# Side-chain changes in a minibinder for GrpE

The target is protein GrpE from Candidatus Yanofskybacteria.

Target sequence: MTDEIEVEIEKLNKELDECRKQAEEHLNNWKRERADFVNYKKDEAKRMGEFLKFSTEGIIVELVDVIDAIEVTRKNIPENKELKDWLDGFDSSLDKLENFLEKFGIKKIETEDTKFDPLLHEAVEVKDKDGDKVEEVRPGYTMHGKVIRPARVRIVK

Starting binder: DDDDDDDDDIEELIDIFFELIQHVSPKEKVSGPFLPFLLDKLIEAYFAIIVLLSLFRRYRRRRRR

Computed backbone of the complex, before any changes:
């Protein structure tokens, strides 16, 4: 073997070791998530009697809170020409996720050009006590038309 | 086929999250806490949806036919 071949083999082995470390980290992350799912199945049997006490609404509220965090984080990412294609792809995939949730009847409450409706909205601030229009602070969600989380709004002119 | 609908939903969900995770795994270094935080939230959302699908599967009386 020439010295040039040994140097190239050493570089490839280093690259393989880095790939192996990354794959091991991902596998450990997925193992942890899978263990959580196995524990969920065990706990599901214990919680069958509690399902009548608790609707699925609590789980959906937690889900939409996480979706809020994703959307807020995405909006705070500065525009960057080098990332434009990646961020456009992320937005497209978020749209796919929202469309997936619509299969189960989970939809955002519309607040553009709407008047305050106490069935759909929760006022967190009244900027004009004679106003009847709303400015969205946090999105709300319905499931099959039933409000699971009202939109938080400011009442404005 | 009814069994295929549940598998199709799970496959669609996995594909959606795989695409989202790929977009937060930078090929080029983009500094800042946004991408790791976004990855954490995507994993939390994935777990929540898997739980919901499991519950909906147990409470579906009958698929539409």
């Amino acid at each position: 073997m020439t010295d040039e071949i040994e140097v190239e083999i050493e570089k490839l082995n280093k690259e393989l070791d880095e790939c192996r470390k990354q794959a091991e980290e991902h596998l450990n992350n997925w193992k942890r998530e899978r263990a959580d799912f196995v524990n969920y199945k065990k706990d599901e049997a214990k919680r069958m009697g509690e399902f009548l006490k608790f609707s699925t609404e609590g789980i959906i509220v937690e889900l939409v809170d996480v979706i809020d965090a994703i959307e807020v984080t995405r909006k705070n990412i500065p525009e960057n020409k080098e990332l434009k294609d990646w961020l456009d792809g992320f937005d497209s995939s978020l749209d796919k996720l929202e469309n997936f949730l619509e299969k189960f009847g989970i939809k955002k409450i519309e607040t553009e050009d709407t008047k305050f409706d106490p069935l759909l909205h929760e006022a967190v601030e009244v900027k004009d006590k004679d106003g009847d229009k709303v400015e969205e602070v946090r999105p709300g969600y319905t499931m099959h038309g039933k409000v699971i989380r009202p939109a938080r709004v400011r009442i404005v002119k | 086929d009814d069994d295929d609908d549940d598998d199709d939903d799970i496959e669609e969900l996995i594909d959606i999250f795989f695409e989202l995770i790929q977009h937060v795994s930078p090929k080029e270094k983009v500094s800042g806490p946004f991408l790791p935080f976004l990855l954490d939230k995507l994993i939390e959302a994935y777990f929540a949806i898997i739980v919901l699908l499991s519950l909906f599967r147990r409470y579906r009386r009958r698929r539409r036919r």

Every structure and binding change described here is a computational prediction, not an experimental observation.

## Glu12Asp + Glu44Ala + Ile50Val + Leu53Ser

The first candidate shortens Glu12 in the binder's first helix and Glu44, Ile50 and Leu53 in its second. The starting design, the incumbent, cannot be placed reliably on the target, so these residues have no known partners.

Predicted binding is reduced. The candidate's placement is also uncertain, leaving no contacts to explain the loss.

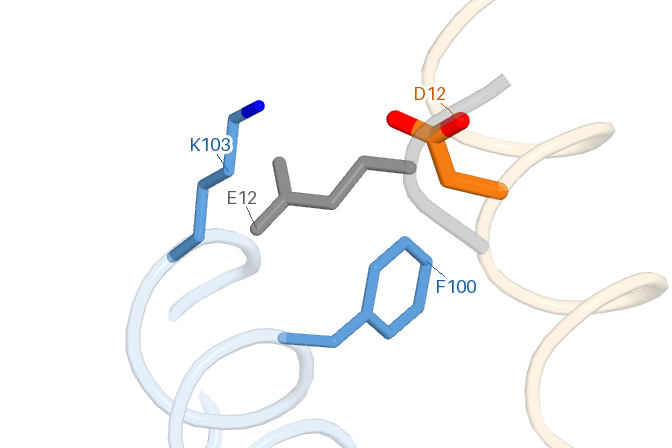
Glu12Asp with target Phe100 and Lys103, showing the old side chain in gray, the new one in orange and target residues in blue. Only one of the repeated predictions is pictured each time, with dashes for its possible hydrogen bonds; the text counts only contacts that most of the models share.

## Glu19Asn + Gln22Phe

Two first-helix residues without assigned contacts change: one loses its charge and the other becomes aromatic. Predicted binding is essentially unchanged, the binding mode remains unresolved, and the incumbent stays.

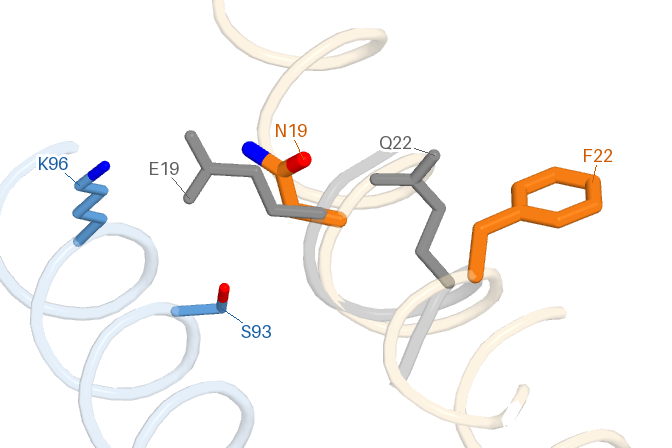
Glu19Asn + Gln22Phe with target Ser93 and Lys96.

## Glu19Trp + Tyr46Lys

This candidate adds an aromatic ring to the first helix and trades one for a positive charge in the second. Neither old residue has a known partner. Predicted binding is reduced, and no dependable structure shows why.

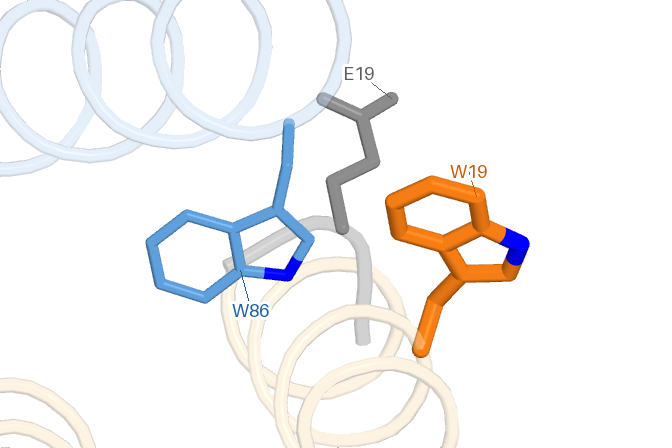
Glu19Trp with target Trp86, the old binder overlaid on the new pose.

## Leu42His + Phe56Val

In the second helix, still unplaced, Leu42 becomes more polar and Phe56 smaller. The pair reduces predicted binding. Lost hydrophobic surface may matter, but the model offers no trustworthy contacts to test that idea.

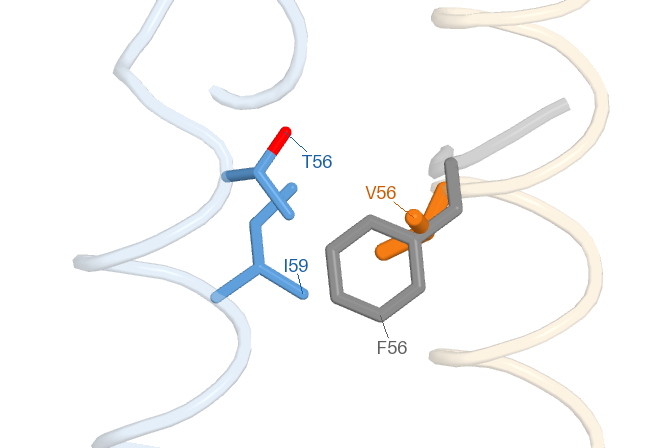
Phe56Val with target Thr56 and Ile59, the old binder overlaid on the new pose.

## Asp9Ser

Binder Asp9, in the first helix and without an established partner, gives up its negative charge. Predicted binding is reduced. This lone change suggests that the acid is useful, although the uncertain placement does not reveal how.

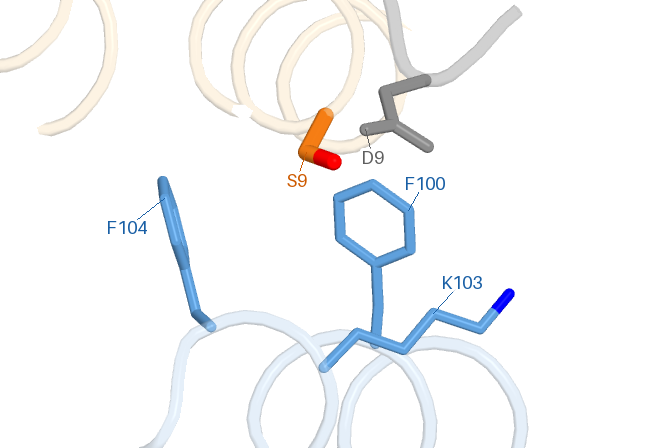
Asp9Ser with target Phe100, Lys103 and Phe104.

## Arg58His

Late in the binder's second helix, Arg58, whose contacts are unknown, becomes a shorter, mostly neutral histidine. Predicted binding is about the same, no clear pose emerges, and the starting design remains the incumbent.

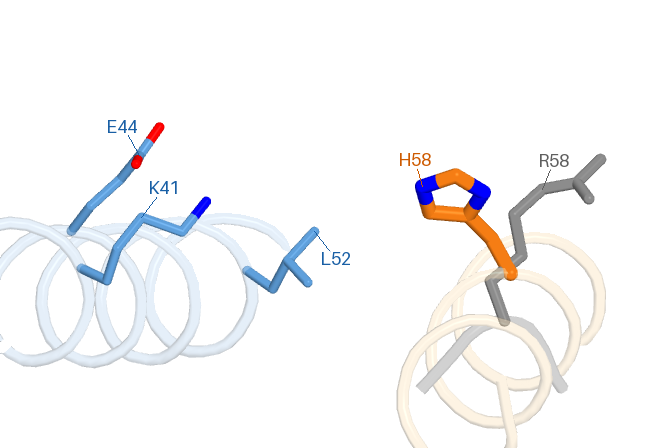
Arg58His with target Lys41, Glu44 and Leu52.

## Leu35Trp

Binder Leu35, early in the second helix and with no assigned contacts, becomes a large aromatic residue.

Predicted binding is improved, and the candidate becomes the incumbent. The binder now has a credible pose, with Trp35 against target Ile77, in a loop, and Trp86, in a helix. The broad indole ring probably covers this hydrophobic patch better than leucine can, anchoring one end of the interface.

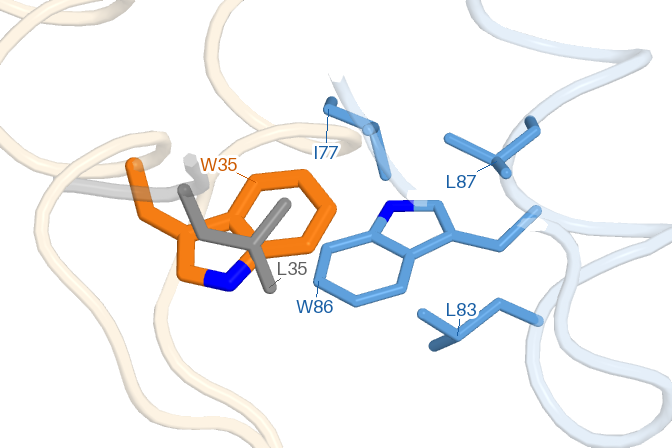
Leu35Trp with target Ile77, Leu83, Trp86 and Leu87.

## His23Glu + Phe56Leu

Binder His23, in the first helix, makes a backbone hydrogen bond to target Trp86 and lies against Trp86, Gly89 and Phe90. Binder Phe56 touches target Thr56, Phe104 and Met143.

The pair improves predicted binding, and both changes are carried forward. Glu23 touches and hydrogen-bonds to target Trp86, while Leu56 retains only Phe104. Binder Glu12 switches its salt bridge from target Lys103 to Lys96, and binder Ile10 and Leu13 gain target Phe100 and Lys96, respectively. The first helix may be better seated, though neither change can be credited alone.

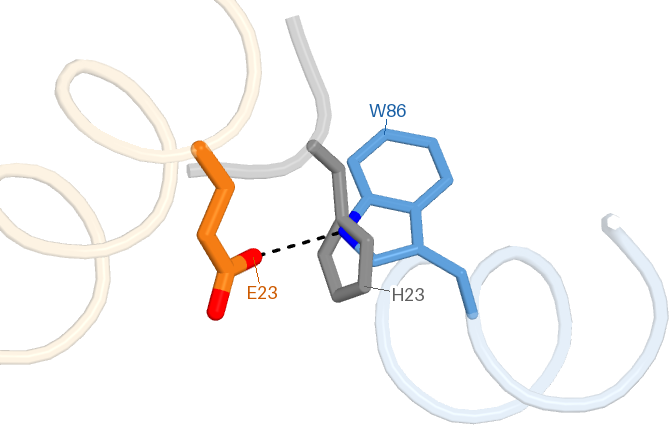
His23Glu with target Trp86, the old binder overlaid on the new pose.

## Leu52Thr + Leu56Met

Both of these second-helix leucines rest against target Phe104. Replacing them reduces predicted binding.

The binder shifts, bringing Thr52 to target Ile59 and Met56 to target Ser55, and its Glu12 returns from Lys96 to Lys103. Threonine is smaller and more polar than leucine and less suited to a helix, which may contribute, but the two effects cannot be separated.

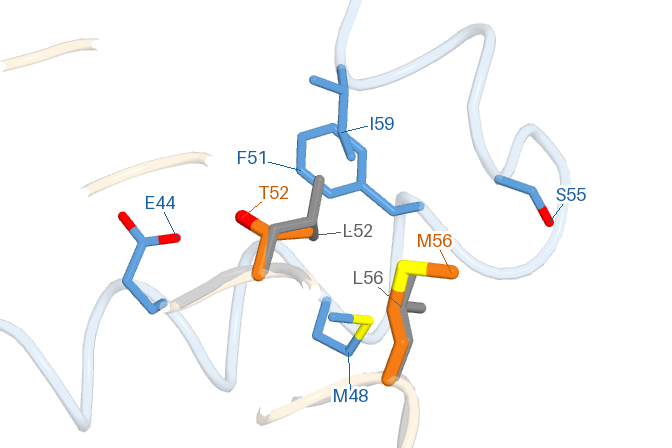
Leu52Thr + Leu56Met with target Met48, Phe51, Ser55 and Ile59, the old binder overlaid on the new pose.

## Ala45Met

Binder Ala45, midway along the second helix, only grazes target Leu63 and Val66. With methionine here, predicted binding is reduced.

Met45 reaches target Val66, Ile67 and Leu97, while binder Glu44 loses Val66 and binder Ile49 loses Leu63 and Leu97. The long, flexible side chain may not repay the packing it displaces, though the contacts do not settle this.

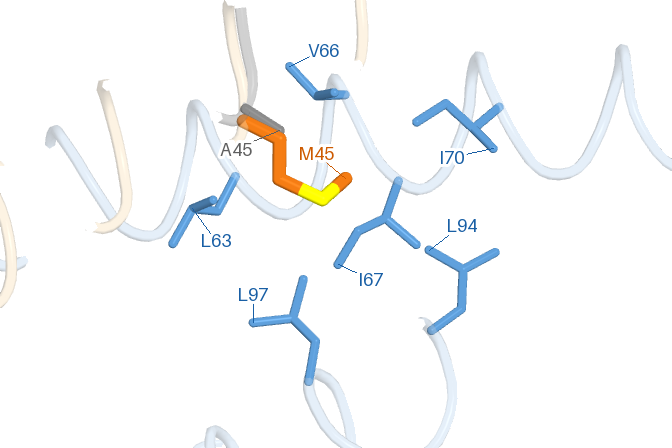
Ala45Met with target Leu63, Val66, Ile67 and Leu97.

## Phe34Ser + Ala45Val

Binder Phe34, near Trp35, leans on target Ile77, and Ala45 lightly brushes target Leu63 and Val66. Predicted binding is reduced for this pair.

Val45 meets the same partners more fully, although binder Ile49 loses Leu63. Ser34 scarcely reaches target Thr73 and leaves Ile77. Losing aromatic cover at the loop is a plausible cost, but valine may share the blame.

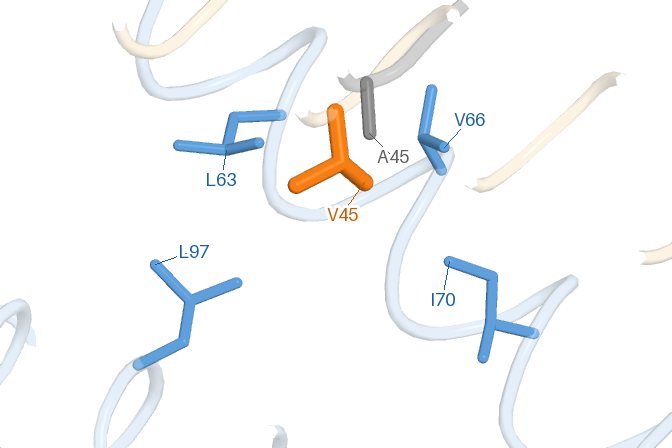
Ala45Val with target Leu63, Val66, Ile70 and Leu97.

## Asp9Val + Leu13Val

Binder Asp9 touches target Phe100 and forms a salt bridge with Lys103. One turn along, binder Leu13 sits against target Lys96, Leu97 and Phe100.

Predicted binding is greatly reduced, and the pose becomes unreliable. Valine cannot pair with lysine, has less reach than leucine and is a poorer helix former, so the first helix probably loses its hold in several ways.

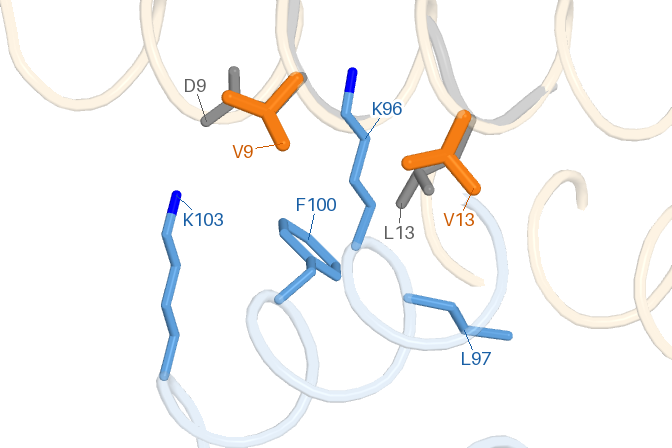
Asp9Val + Leu13Val overlaid on the incumbent's pose, with target Lys96, Leu97, Phe100 and Lys103.

## Leu38Ile + Leu56Phe

Binder Leu38 contacts target Ile70 and Phe90, and Leu56, which reverts to its original ring, contacts target Phe104. The combination reduces predicted binding.

Ile38 keeps its partners and adds target Thr73, but the binder moves and Phe56 lands on target Leu52. Binder Glu12 loses its salt bridge to Lys96, and binder Ile10 leaves Phe100. These contacts arrived with His23Glu + Phe56Leu, hinting that leucine at 56 supports that arrangement.

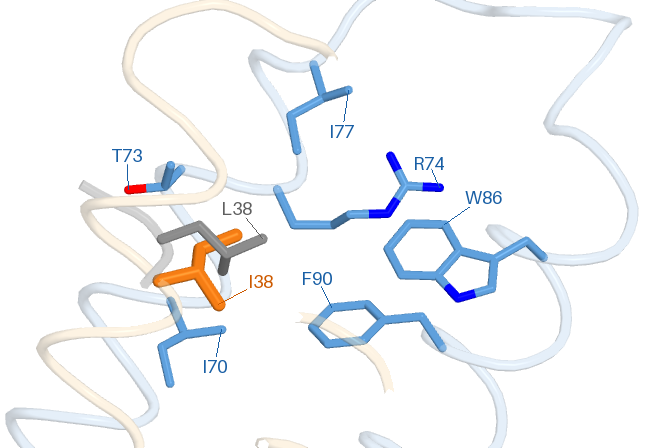
Leu38Ile with target Ile70, Thr73, Trp86 and Phe90.

## Asp9Asn + Ile16Leu + Ile49Trp + Leu52Ile

In the first helix, Asp9 touches target Phe100 and pairs with Lys103, while Ile16 skims target Ser93 and Lys96. In the second, Ile49 meets target Leu63 and Leu97, and Leu52 meets target Phe104.

Predicted binding is sharply reduced, with no reliable placement left. Asparagine removes the charge at 9, and tryptophan may crowd the interface at 49, but no single cause can be identified.

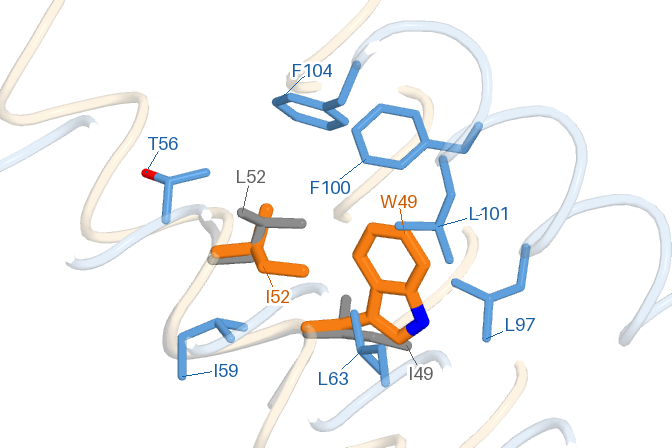
Ile49Trp + Leu52Ile overlaid on the incumbent's pose, with target Ile59, Leu63, Leu97, Phe100 and Phe104.

## Tyr59Arg + Arg62Val

Near the binder's C-terminus, Tyr59 lies on target Leu52. Binder Arg62 touches target Ala45, Met48 and Gly49 and hydrogen-bonds to the backbone of that alanine.

Predicted binding is improved, making this the new incumbent. Arg59 keeps target Leu52 and adds Lys53, presumably through the nonpolar parts of the side chains, since both are positive. Val62 loses the hydrogen bond and makes only glancing contact. That bond appears dispensable, but the contacts do not clearly explain the gain.

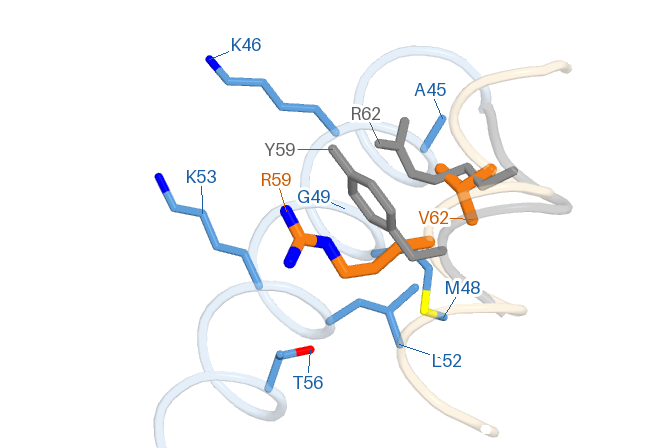
Tyr59Arg + Arg62Val with target Ala45, Met48, Gly49, Leu52 and Lys53.

## Ile16Glu + Leu56Met

Binder Ile16 rests on target Lys96, and binder Leu56 on target Phe104. With an acid and a methionine in their places, predicted binding is greatly reduced.

Glu16 gains a hydrogen bond to target Ser93 and a salt bridge with Lys96, and Met56 keeps Phe104. Yet the binder shifts, and its Leu38, Leu55 and Arg58 lose target Ile70, Ser55 and Leu52, respectively. The new polar bonds may not repay the cost of stripping water from a carboxylate and disturbing the packing.

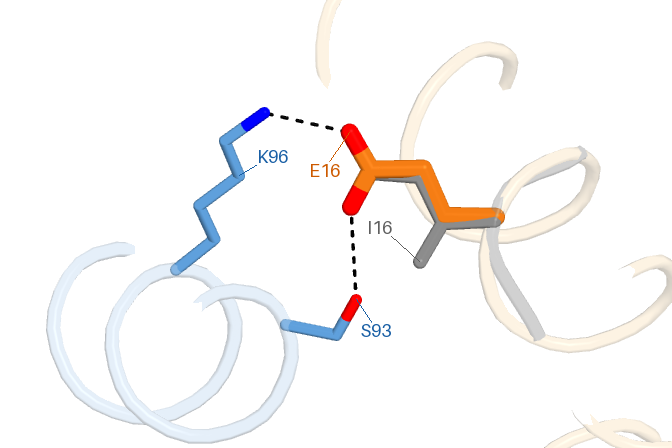
Ile16Glu with target Ser93 and Lys96, the old binder overlaid on the new pose.

## Asp9Glu + Leu56Met

Binder Asp9, against target Phe100 and paired with Lys103, is lengthened, while Leu56, against target Phe104, again becomes methionine. Predicted binding is virtually unchanged, and the incumbent stays.

Glu9 preserves both interactions, and Met56 moves to target Phe100. Position 9 seems to need the charge more than a particular length. Methionine is tolerated here, which casts suspicion on Thr52 and Glu16 in the earlier pairs.

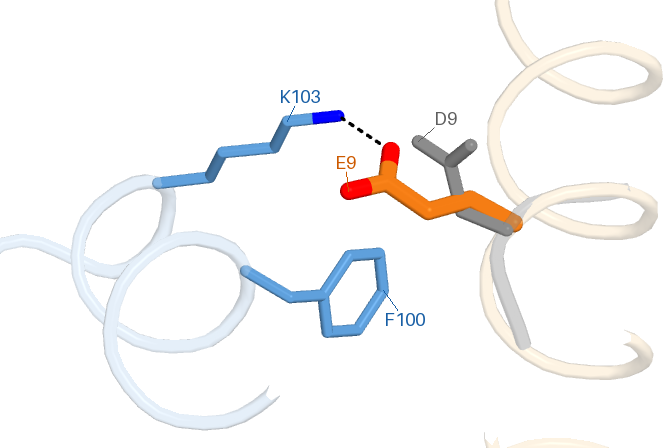
Asp9Glu with target Phe100 and Lys103, the old binder overlaid on the new pose.

## Asp6Ile + Ala45Leu + Leu55Ile + Arg58Met

Binder Asp6, in the first helix, touches target Phe100 and forms a salt bridge with Lys103. In the second, Ala45 grazes target Leu63 and Val66, Leu55 contacts target Ser55, and Arg58 contacts target Leu52.

Together they improve predicted binding, and all four enter the incumbent. Ile6 keeps Phe100 without the salt bridge, Leu45 reaches Val66 and Leu97, Ile55 adds Thr56 and Ile59, and Met58 stays on Leu52. Binder Phe17 gains target Ser93 and Leu94, and binder Leu20 gains Trp86.

Broader nonpolar packing is the likely benefit. Binder Ile49 loses the same partners as with Met45, however, so leucine may fit better or simply be carried by the other changes.

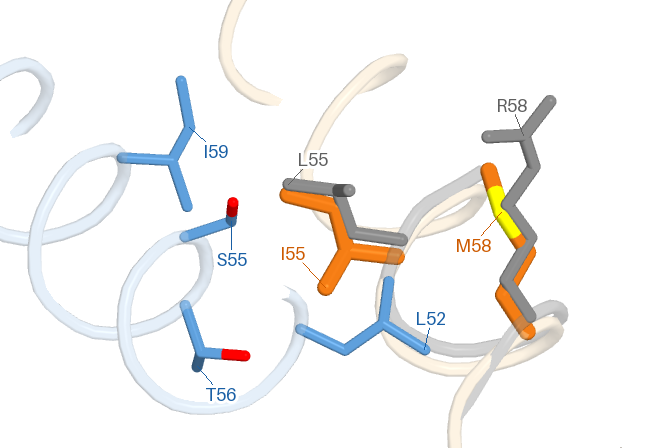
Leu55Ile + Arg58Met with target Leu52, Ser55, Thr56 and Ile59.

## Lys41Leu + Leu56Met

Binder Lys41, in the second helix, lies along target Val66, Ala69 and Ile70, and binder Leu56 touches target Phe104.

Predicted binding is severely reduced, and the model no longer places the binder with confidence. Since Met56 is tolerated alongside Glu9, Leu41 is the likelier cause. Lysine may suit this spot because its slender chain can cover nonpolar surface while its charged tip stays in water.

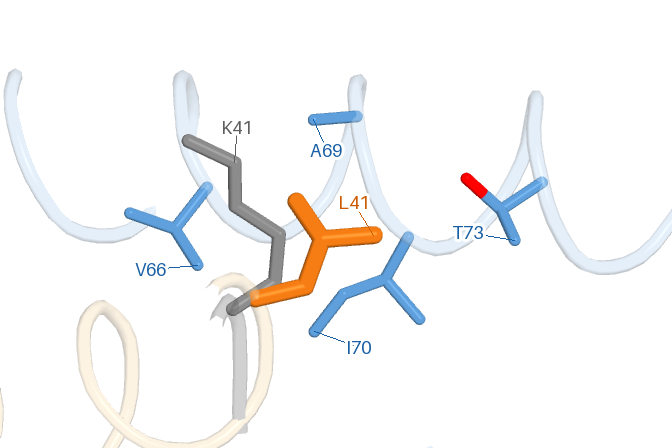
Lys41Leu overlaid on the incumbent's pose, with target Val66, Ala69, Ile70 and Thr73.

## The resulting design

The best design carries Asp6Ile + His23Glu + Leu35Trp + Ala45Leu + Leu55Ile + Phe56Leu + Arg58Met + Tyr59Arg + Arg62Val. Its predicted binding is greatly improved over the start, and its interface is modelled with confidence.

Final binder: DDDDDIDDDIEELIDIFFELIQEVSPKEKVSGPFWPFLLDKLIELYFAIIVLLSILRMRRRVRRR

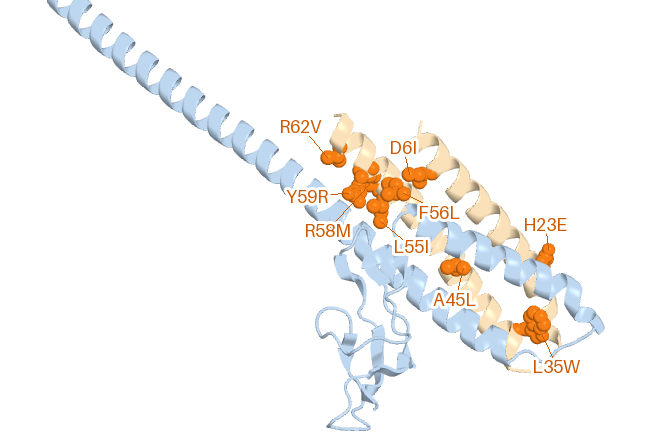
The final complex, with the target in pale blue, the binder in pale orange and side chains that differ from the start as orange spheres.

## What this target wants from a binder

The predictions favor two helices laid along a mostly hydrophobic surface. At one end they favor aromatics: binder Trp35, the only change that helps in isolation, finishes against target Leu83 and Trp86, while binder Phe34 covers Thr73 and Ile77. Binder Glu23 adds a hydrogen bond to Trp86.

Through the middle, nonpolar binder residues 13, 17, 20, 38, 42 and 45 collectively cover target Val66, Trp86, Phe90, Leu94 and Leu97, with Lys41 alongside. Toward the other end, aliphatic side chains at binder positions 6, 10, 52, 55 and 56 meet target Ile59, Phe100 and Phe104, and Met58 and Arg59 rest on target Leu52. Acids at binder positions 9 and 12 pair with target Lys103 and Lys96.

The predictions disfavor removing the charge at binder position 9 and placing methionine at 45. Less certainly, because they come with other changes, they disfavor shrinking 13 or 34, an acid at 16, leucine at 41, tryptophan at 49 and threonine at 52. A new local contact appears useful only when the rest of the interface stays well seated.